User: The target is a carrier domain-containing protein from Oscillospiraceae, possibly a single domain of it: MIFKINYEKVIINTLKEIASDKNINKDTIILKDIYIDSMGWLQFLIKLEKKLKCTFEPDFLAKGKYETVEDLINGIKNYVNSK
The starting binder is a nanobody, numbered sequentially along its chain: QVQLVESGGGLVQAGGSLRLSCAASGSDGYIETVGWYRQAPGKQRELVAVIDLYGDTNYADSVEGRSTISSDNAKNTVYLQLSSLKPEDTAVYYCNAKASGPGPSNILYDYWGQGTQVTVSS

The two are predicted to dock like this:
């Protein structure tokens, strides 16, 4: 049985939960088109830790170079798979 | 497309044990749960056990304490170990997978195997 995580589904749904924005997709530009403050990004990581059963460093987002949502999805996927 | 093939069924005496296997194949699906269901003649199909991608399990009351669902991701297989079998466990056992497609949609698709017969004699 191949259980594999649909990272696009998990991450986009979590962004939609935090931002209350139905229009977020993988091409969305994070700093231009998504308004989430520092508390919201912390909540995003906390929600992801629960959904993915993993731990993120608090500065994970600041160290990454994530322009689009797709960049973020790939960054998170690579981070989780490296552990 | 996800394809599921069950095996391990057969005839067993009451009090005996069987291990059922559900081998999954195919691509492009994100399987979130695998469940075992059973259907006895003249009865509706009922859930037996389910396991999710995190290893969390749930069991029907009728088999709790007598069944174990587990997965082996390397072999692409989910197992149902049945013990202390009773004649009322006689049924066709079906494997089900619930999977999403690519992308962010929350729609889950059901995939079913063709079933394996378990017959428990007294």
């Amino acid at each position: 049985m191949i259980f594999k995580i649909n990272y696009e589904k998990v991450i986009i749904n979590t962004l939609k939960e935090i931002a209350s924005d139905k229009n977020i997709n993988k091409d969305t530009i994070i700093l231009k088109d998504i308004y989430i403050d520092s508390m919201g990004w912390l909540q995003f990581l906390i929600k992801l830790e629960k959904k993915l059963k993993c731990t993120f460093e608090p500065d994970f987002l600041a160290k990454g170079k994530y322009e689009t949502v797709e960049d973020l999805i790939n960054g998170i996927k690579n981070y989780v798979n490296s552990k | 497309q996800v394809q599921l093939v069950e095996s391990g069924g057969g005839l067993v005496q009451a009090g005996g044990s069987l291990r059922l296997s559900c081998a999954a194949s195919g691509s492009d699906g994100y399987i979130e749960t695998v469940g075992w269901y059973r259907q006895a003649p003249g009865k509706q199909r009922e859930l037996v056990a389910v396991i999710d991608l995190y290893g969390d399990t749930n069991y029907a009351d009728s088999v709790e304490g007598r069944s174990t669902i587990s997965s082996d991701n390397a072999k692409n297989t989910v197992y149902l170990q049945l013990s202390s079998l009773k004649p009322e466990d006689t049924a066709v056992y079906y494997c089900n997978a619930k999977a999403s497609g690519p992308g962010p949609s929350n729609i889950l698709y059901d995939y079913w195997g063709q079933g394996t017969q378990v017959t428990v004699s007294s």
Where do they meet?

Expert: Every structure and outcome here is computed, and none rests on a binding measurement. The site spans the target's N-terminal stretch, M1 to N6, the helix that follows, and K51 to K53.

The binder's I31, V34, I51, L53 and S71 surround target F3, while its Y30 lies along target K4, I5 and N6. Binder E32 forms a salt bridge with target K9. In CDR2, Y54 rests against target K51 to K53, and D56 pairs with that K53. CDR3 hydrogen-bonds to target N6 and N13.

User: What happens with G29T, Y30D and Y54Q in the binder?

Expert: This mutant ranks far lower, and no reliable complex emerges. In the parent sequence, G29 only grazes target K4, but Y30 covers K4 to N6 and Y54 covers K51 to K53. Removing both aromatic rings plausibly costs too much packing, though the replacements are not separated.

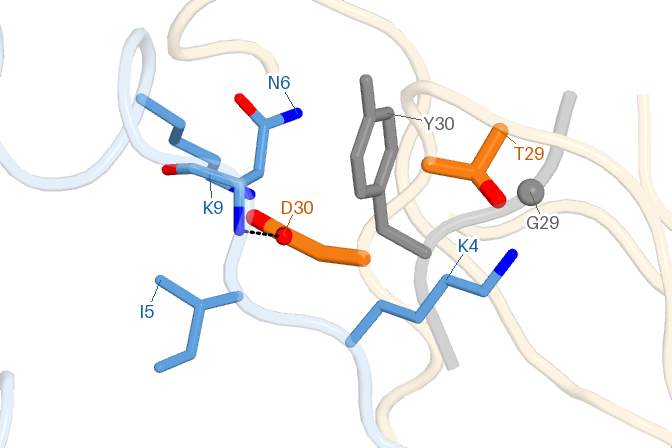
Y30D and G29T near target K4, I5, N6 and K9, with old side chains gray, new ones orange and target residues blue. The close-ups each come from a single predicted structure, whose polar contacts are dashed; some don't hold up in repeat predictions, and the text doesn't count them.

User: And D56S, G101E and N106D?

Expert: The ranking is essentially unchanged, so the parent sequence stays. S56 gives up the salt bridge to target K53, while E101 keeps the backbone hydrogen bond to target N6 and D106 still bonds to N13. The bridge may be dispensable, or the other replacements may offset its loss.

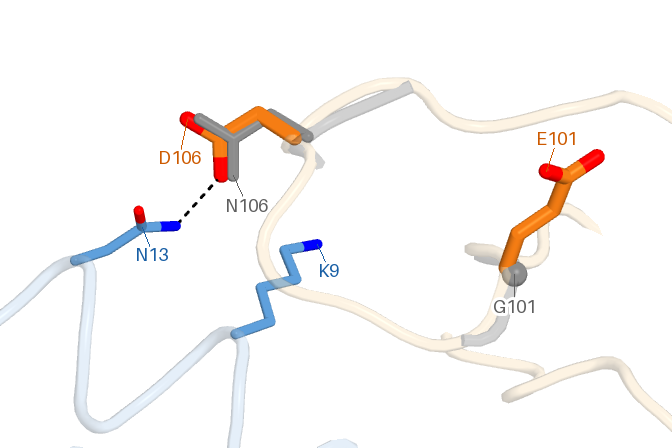
N106D and G101E, with target K9 and N13.

User: What does I31N do alone in CDR1?

Expert: It is computed to be neutral and is not kept. N31 still lies against target F3 and adds a hydrogen bond to the backbone of I2, and binder S27 gains one to target K4. However, the binder's Y54, D56 and S100 lose their polar links to target K51, K53 and N6, so the changes may cancel.

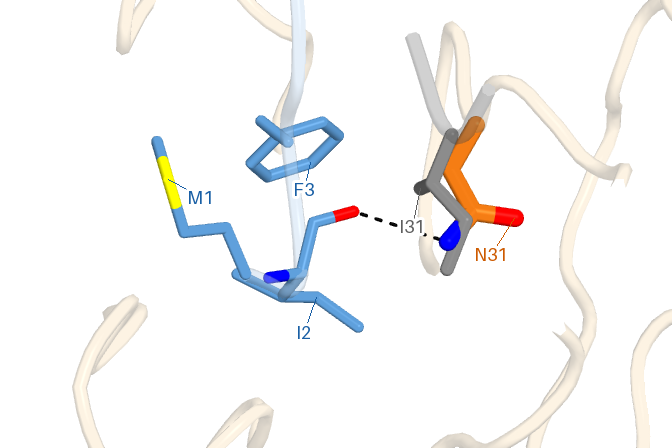
I31N beside target M1, I2 and F3.

User: How about G29L with L53F?

Expert: The calculation disfavors the pair. L29 skims target K4 as glycine does, and F53 meets target F3 as leucine does. The extra bulk brings no new partner, but the contacts do not explain the drop.

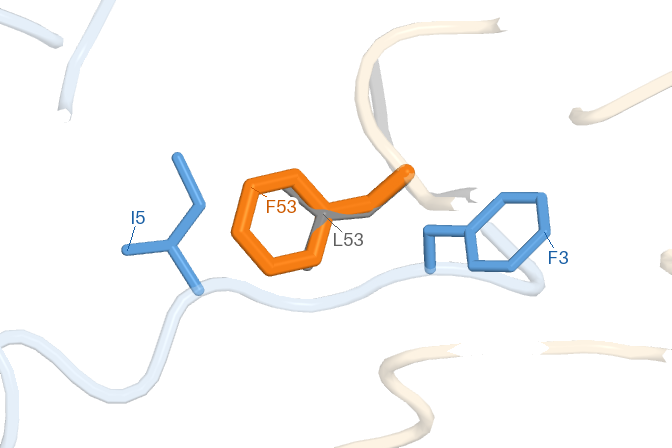
L53F with target F3 and I5.

User: In CDR3, what about G101F and S105G?

Expert: They give a predicted loss. F101 lacks glycine's backbone hydrogen bond to target N6, and binder G103 loses its bond to N6 too. Position 105 remains at the fringe of target K9. The loop seems to shift, and either replacement could be responsible.

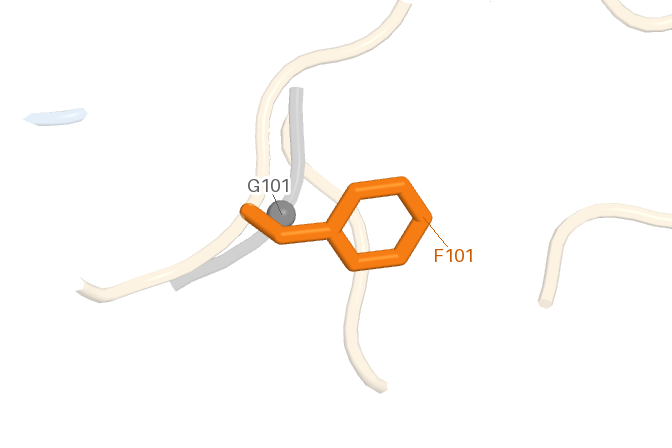
G101F, with no target residue near enough to draw.

User: What comes of L53T, G103S and S105D?

Expert: This mutant ranks lower. T53 still reaches target F3, but neither S103 nor D105 holds a contact. The hydrogen bonds from binder positions 100, 101 and 103 to target N6 all vanish, as does that from Y54 to target K51. Glycine allows backbone angles that other residues resist, so the turn may depend on G103.

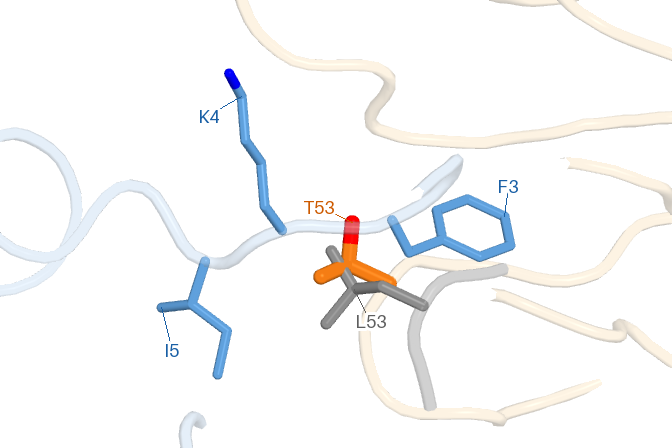
L53T with target F3, K4 and I5.

User: And I31K by itself?

Expert: It is computed to be strongly unfavorable, leaving the binder without a dependable placement. Isoleucine sits against target F3, and a long, charged lysine probably fits poorly beside that ring, where neutral asparagine is tolerated.

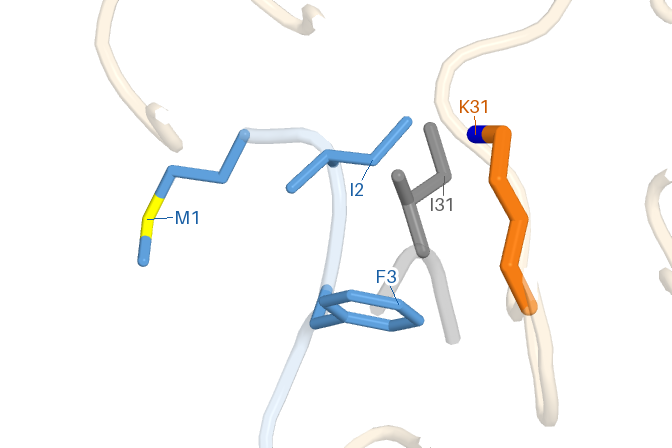
I31K beside target M1, I2 and F3.

User: How do Y30R, L53I and D56V fare?

Expert: The predicted loss is large, and the docking is uncertain. The mutant removes the ring along target K4 to N6, reshapes a neighbor of target F3 and deletes the acid facing target K53. Adding arginine while removing an acid may also suit this lysine-rich surface badly.

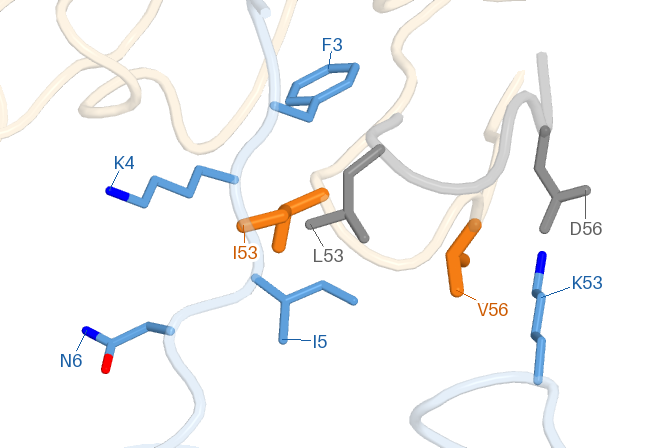
L53I and D56V with target F3, K4, I5, N6 and K53.

User: What about I31F with G103P?

Expert: Together they rank far lower, with no trustworthy binding geometry. Phenylalanine could crowd target F3 where isoleucine fits. Proline restricts the CDR3 backbone and has no amide hydrogen, which could disrupt the bond G103 makes to target N6.

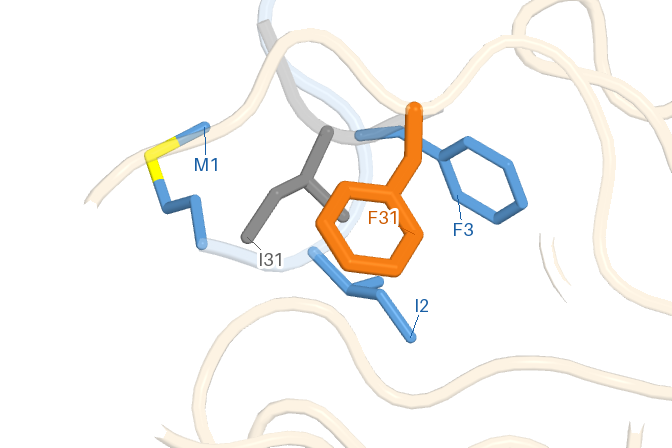
I31F beside target M1, I2 and F3.

User: And T33G, Y54N and G103D?

Expert: These are disfavored, and the model settles on no clear complex. T33 only brushes target F3 in the parent sequence, whereas Y54 lies against target K51 to K53 and G103 bonds to N6. The latter two are likelier causes, though neither is isolated.

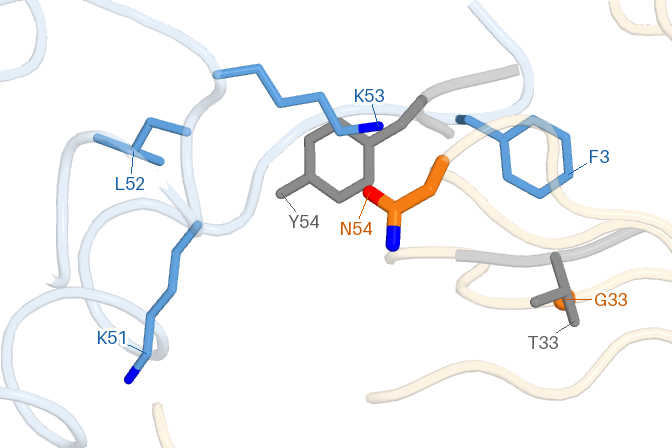
Y54N and T33G with target F3, K51, L52 and K53.

User: What if I31N is paired with Y54F?

Expert: This is a predicted gain, and the mutant becomes the parent sequence. N31 again bonds to the backbone of target I2 while touching F3. F54 loses the hydrogen bond to target K51 but keeps its ring against L52 and K53, suggesting that the nonpolar packing matters more than the hydroxyl. Since I31N alone is neutral, the gain appears to need Y54F, by itself or in combination.

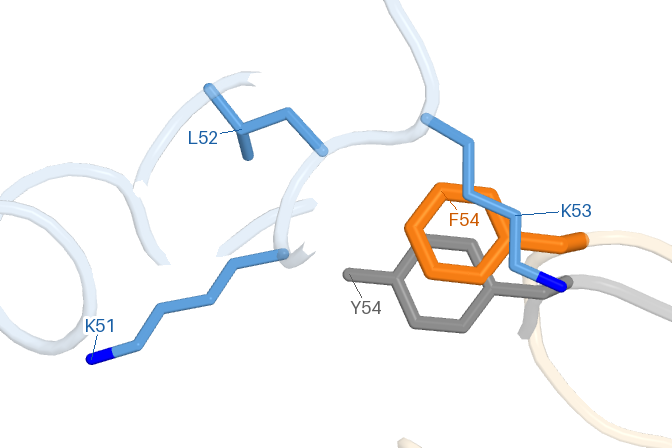
Y54F with target K51, L52 and K53.

User: From there, what do L53V, F54S and D56L do?

Expert: The calculation strongly disfavors them. V53 stays against target F3, but S54 leaves target L52 and hardly reaches K53, and L56 cannot form the salt bridge. Binder S100 also loses its bond to target N6. CDR2's hold on the L52 and K53 patch is largely gone, which probably contributes.

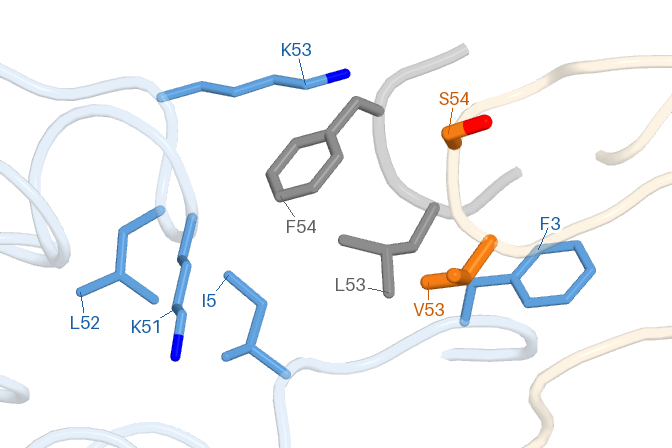
F54S and L53V with target F3, I5, K51, L52 and K53.

User: And D52N, D56S and G101I?

Expert: The mutant ranks level with the parent sequence and is not adopted. Position 52 remains marginal to target F3, and S56 again drops the bridge to target K53. I101 preserves the backbone bond to target N6, and binder P104 gains one to N13. Position 101 can apparently take a sizable side chain.

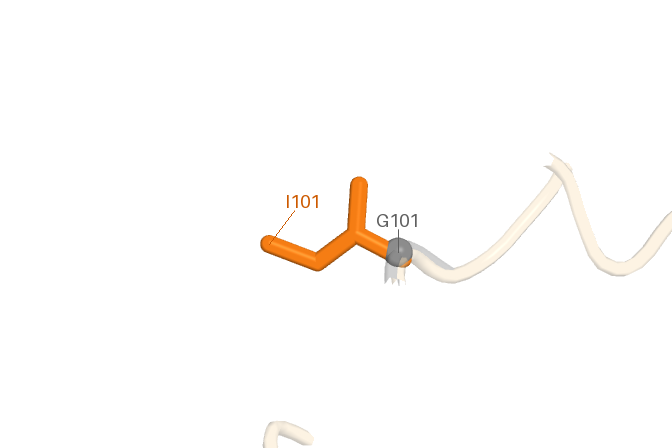
G101I, with no target residue within drawing range.

User: What about G103L and S105I?

Expert: A large loss is predicted. L103 loses glycine's bond to target N6, and I105, like serine, scarcely meets target K9. Binder S100 now leans on K9, hinting at a rearranged loop. This again fits a need for glycine at 103, although S105I may share the cost.

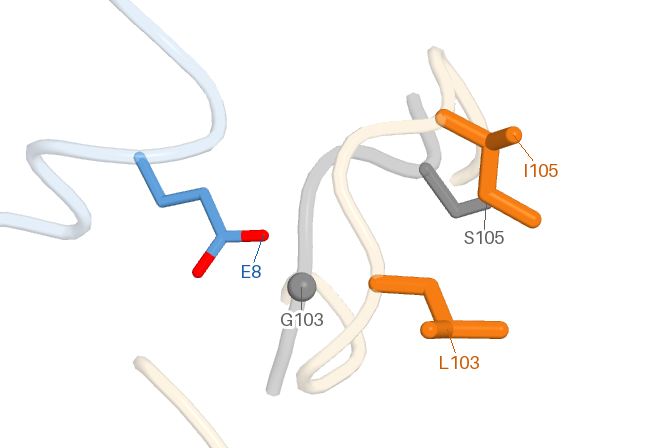
G103L and S105I near target E8.

User: How does N106W do alone?

Expert: It ranks far lower, and the binder's position becomes uncertain. N106 lies against target K9 and hydrogen-bonds to N13. Tryptophan is probably too bulky for this polar spot on the helix.

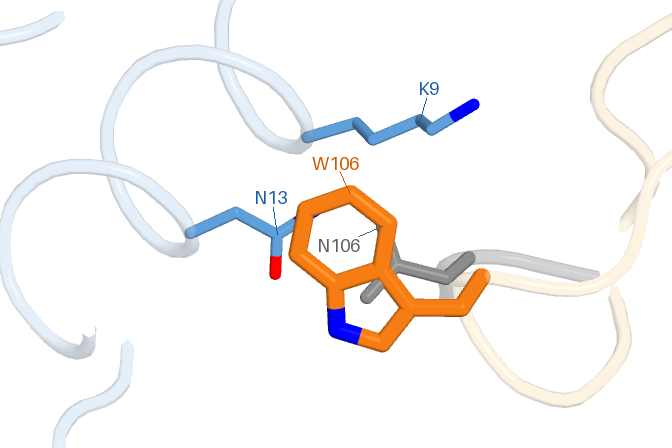
N106W laid onto the earlier design's pose, with target K9 and N13.

User: And G29L, V34F and G101S?

Expert: The combination is computed to be unfavorable. L29 remains peripheral to target K4, and S101 keeps the backbone bond to target N6. F34 touches target I2 and F3 as valine does, but the binder's N31, I51 and S71 all lose F3. The larger ring may push F3 out of its pocket.

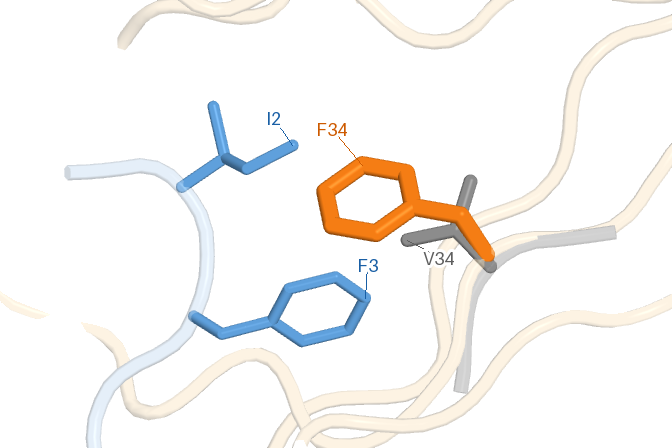
V34F with target I2 and F3.

User: What do D56E and N106D change?

Expert: The calculation is indifferent, and the parent sequence stands. E56 maintains the salt bridge to target K53, and D106 the hydrogen bond to target N13. Both conservative replacements do the same job as before.

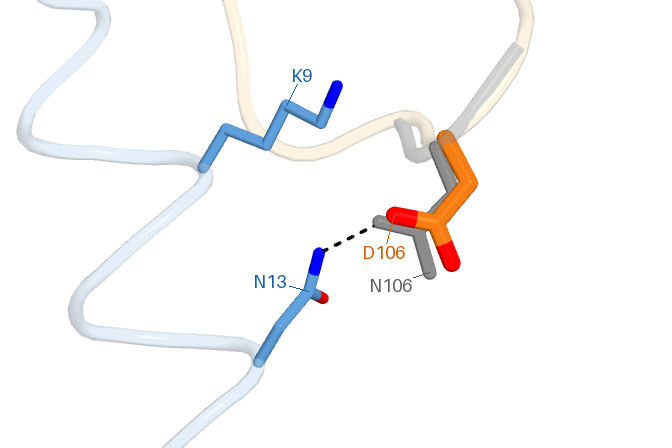
N106D with target K9 and N13.

User: What about G101Q alone?

Expert: It is favored by the calculation and joins the parent sequence. Q101 retains the backbone bond to target N6, and binder P104 gains a backbone bond to target N13. Glutamine may steady the loop, since its side chain shows no direct contact. The P104 bond also appears in the neutral mutant containing G101I, so it is not a full explanation.

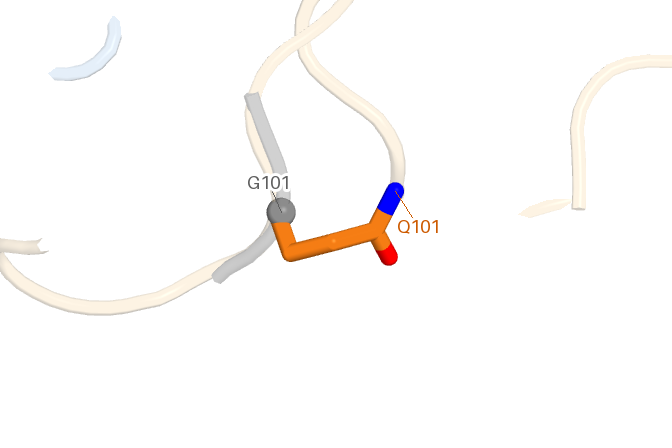
G101Q, with no target residue close enough to show.

User: And D28G, G29D and N106E?

Expert: This mutant ranks higher, and all three replacements are carried forward. Position 28 has no lasting contact before or after, and D29, like glycine, only grazes target K4. E106 lies against target K9 and N13 but loses asparagine's hydrogen bond to N13. Acids near K4 and K9 may improve charge complementarity, but no new salt bridge appears, and the credit cannot be divided.

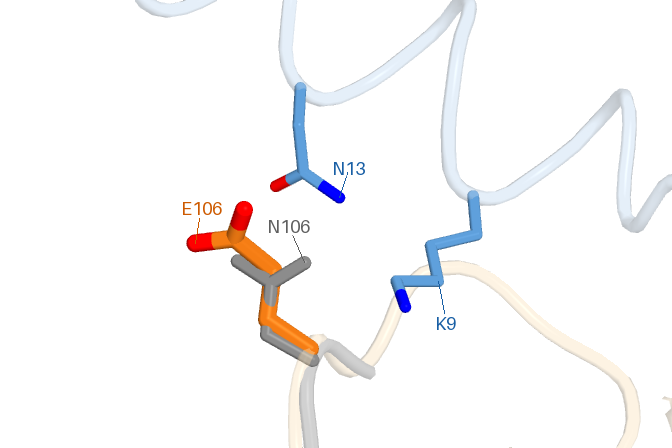
N106E with target K9 and N13.

User: Which design ranks highest overall?

Expert: That last mutant, which carries D28G, G29D, I31N, Y54F, G101Q and N106E: QVQLVESGGGLVQAGGSLRLSCAASGSGDYNETVGWYRQAPGKQRELVAVIDLFGDTNYADSVEGRSTISSDNAKNTVYLQLSSLKPEDTAVYYCNAKASQPGPSEILYDYWGQGTQVTVSS
It ranks far above the start, and its interface is predicted with confidence. The framework takes part too: binder A24 and V78 touch target I2, while N73 and N76 hydrogen-bond to the target's N-terminal backbone.

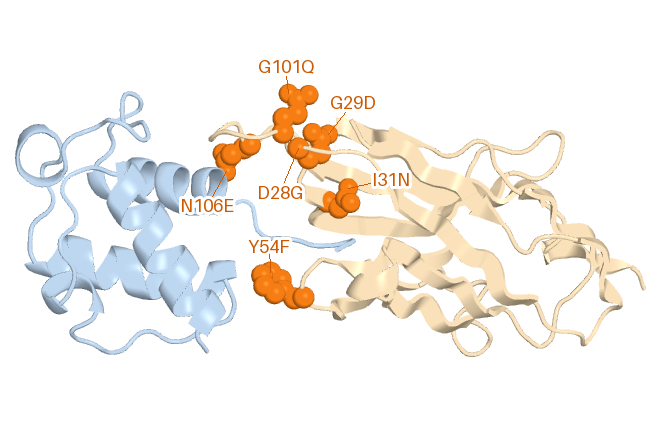
The whole final complex, with the target pale blue, the binder pale orange and side chains that differ from the start as orange spheres.

User: So what does this target want from a binder?

Expert: The predictions favor a snug pocket for target F3, lined by the binder's N31, V34, I51 and L53. Position 31 accepts isoleucine or asparagine, the latter also bonding to the target backbone. Lysine there is disfavored, as are mutants with phenylalanine at 31, 34 or 53.

They also favor aromatic rings at binder positions 30 and 54: tyrosine along target K4 to N6, and phenylalanine against target L52 and K53. Mutants with a non-aromatic residue at either position all rank lower, though each carries other replacements.

In CDR3, the predictions favor hydrogen bonds to target N6, with glutamine at 101 and glycine at 103. Every mutant replacing G103 fares worse, again never as a lone change. Position 106 suits asparagine, aspartate or glutamate beside target K9 and N13, and tryptophan is best avoided.

Finally, the top design offers acids to the target's lysines, with E32 bridging to K9 and D56 to K53, although the latter bridge appears expendable. The predictions lean against adding positive charge, crowding target F3 or disturbing the CDR3 turn.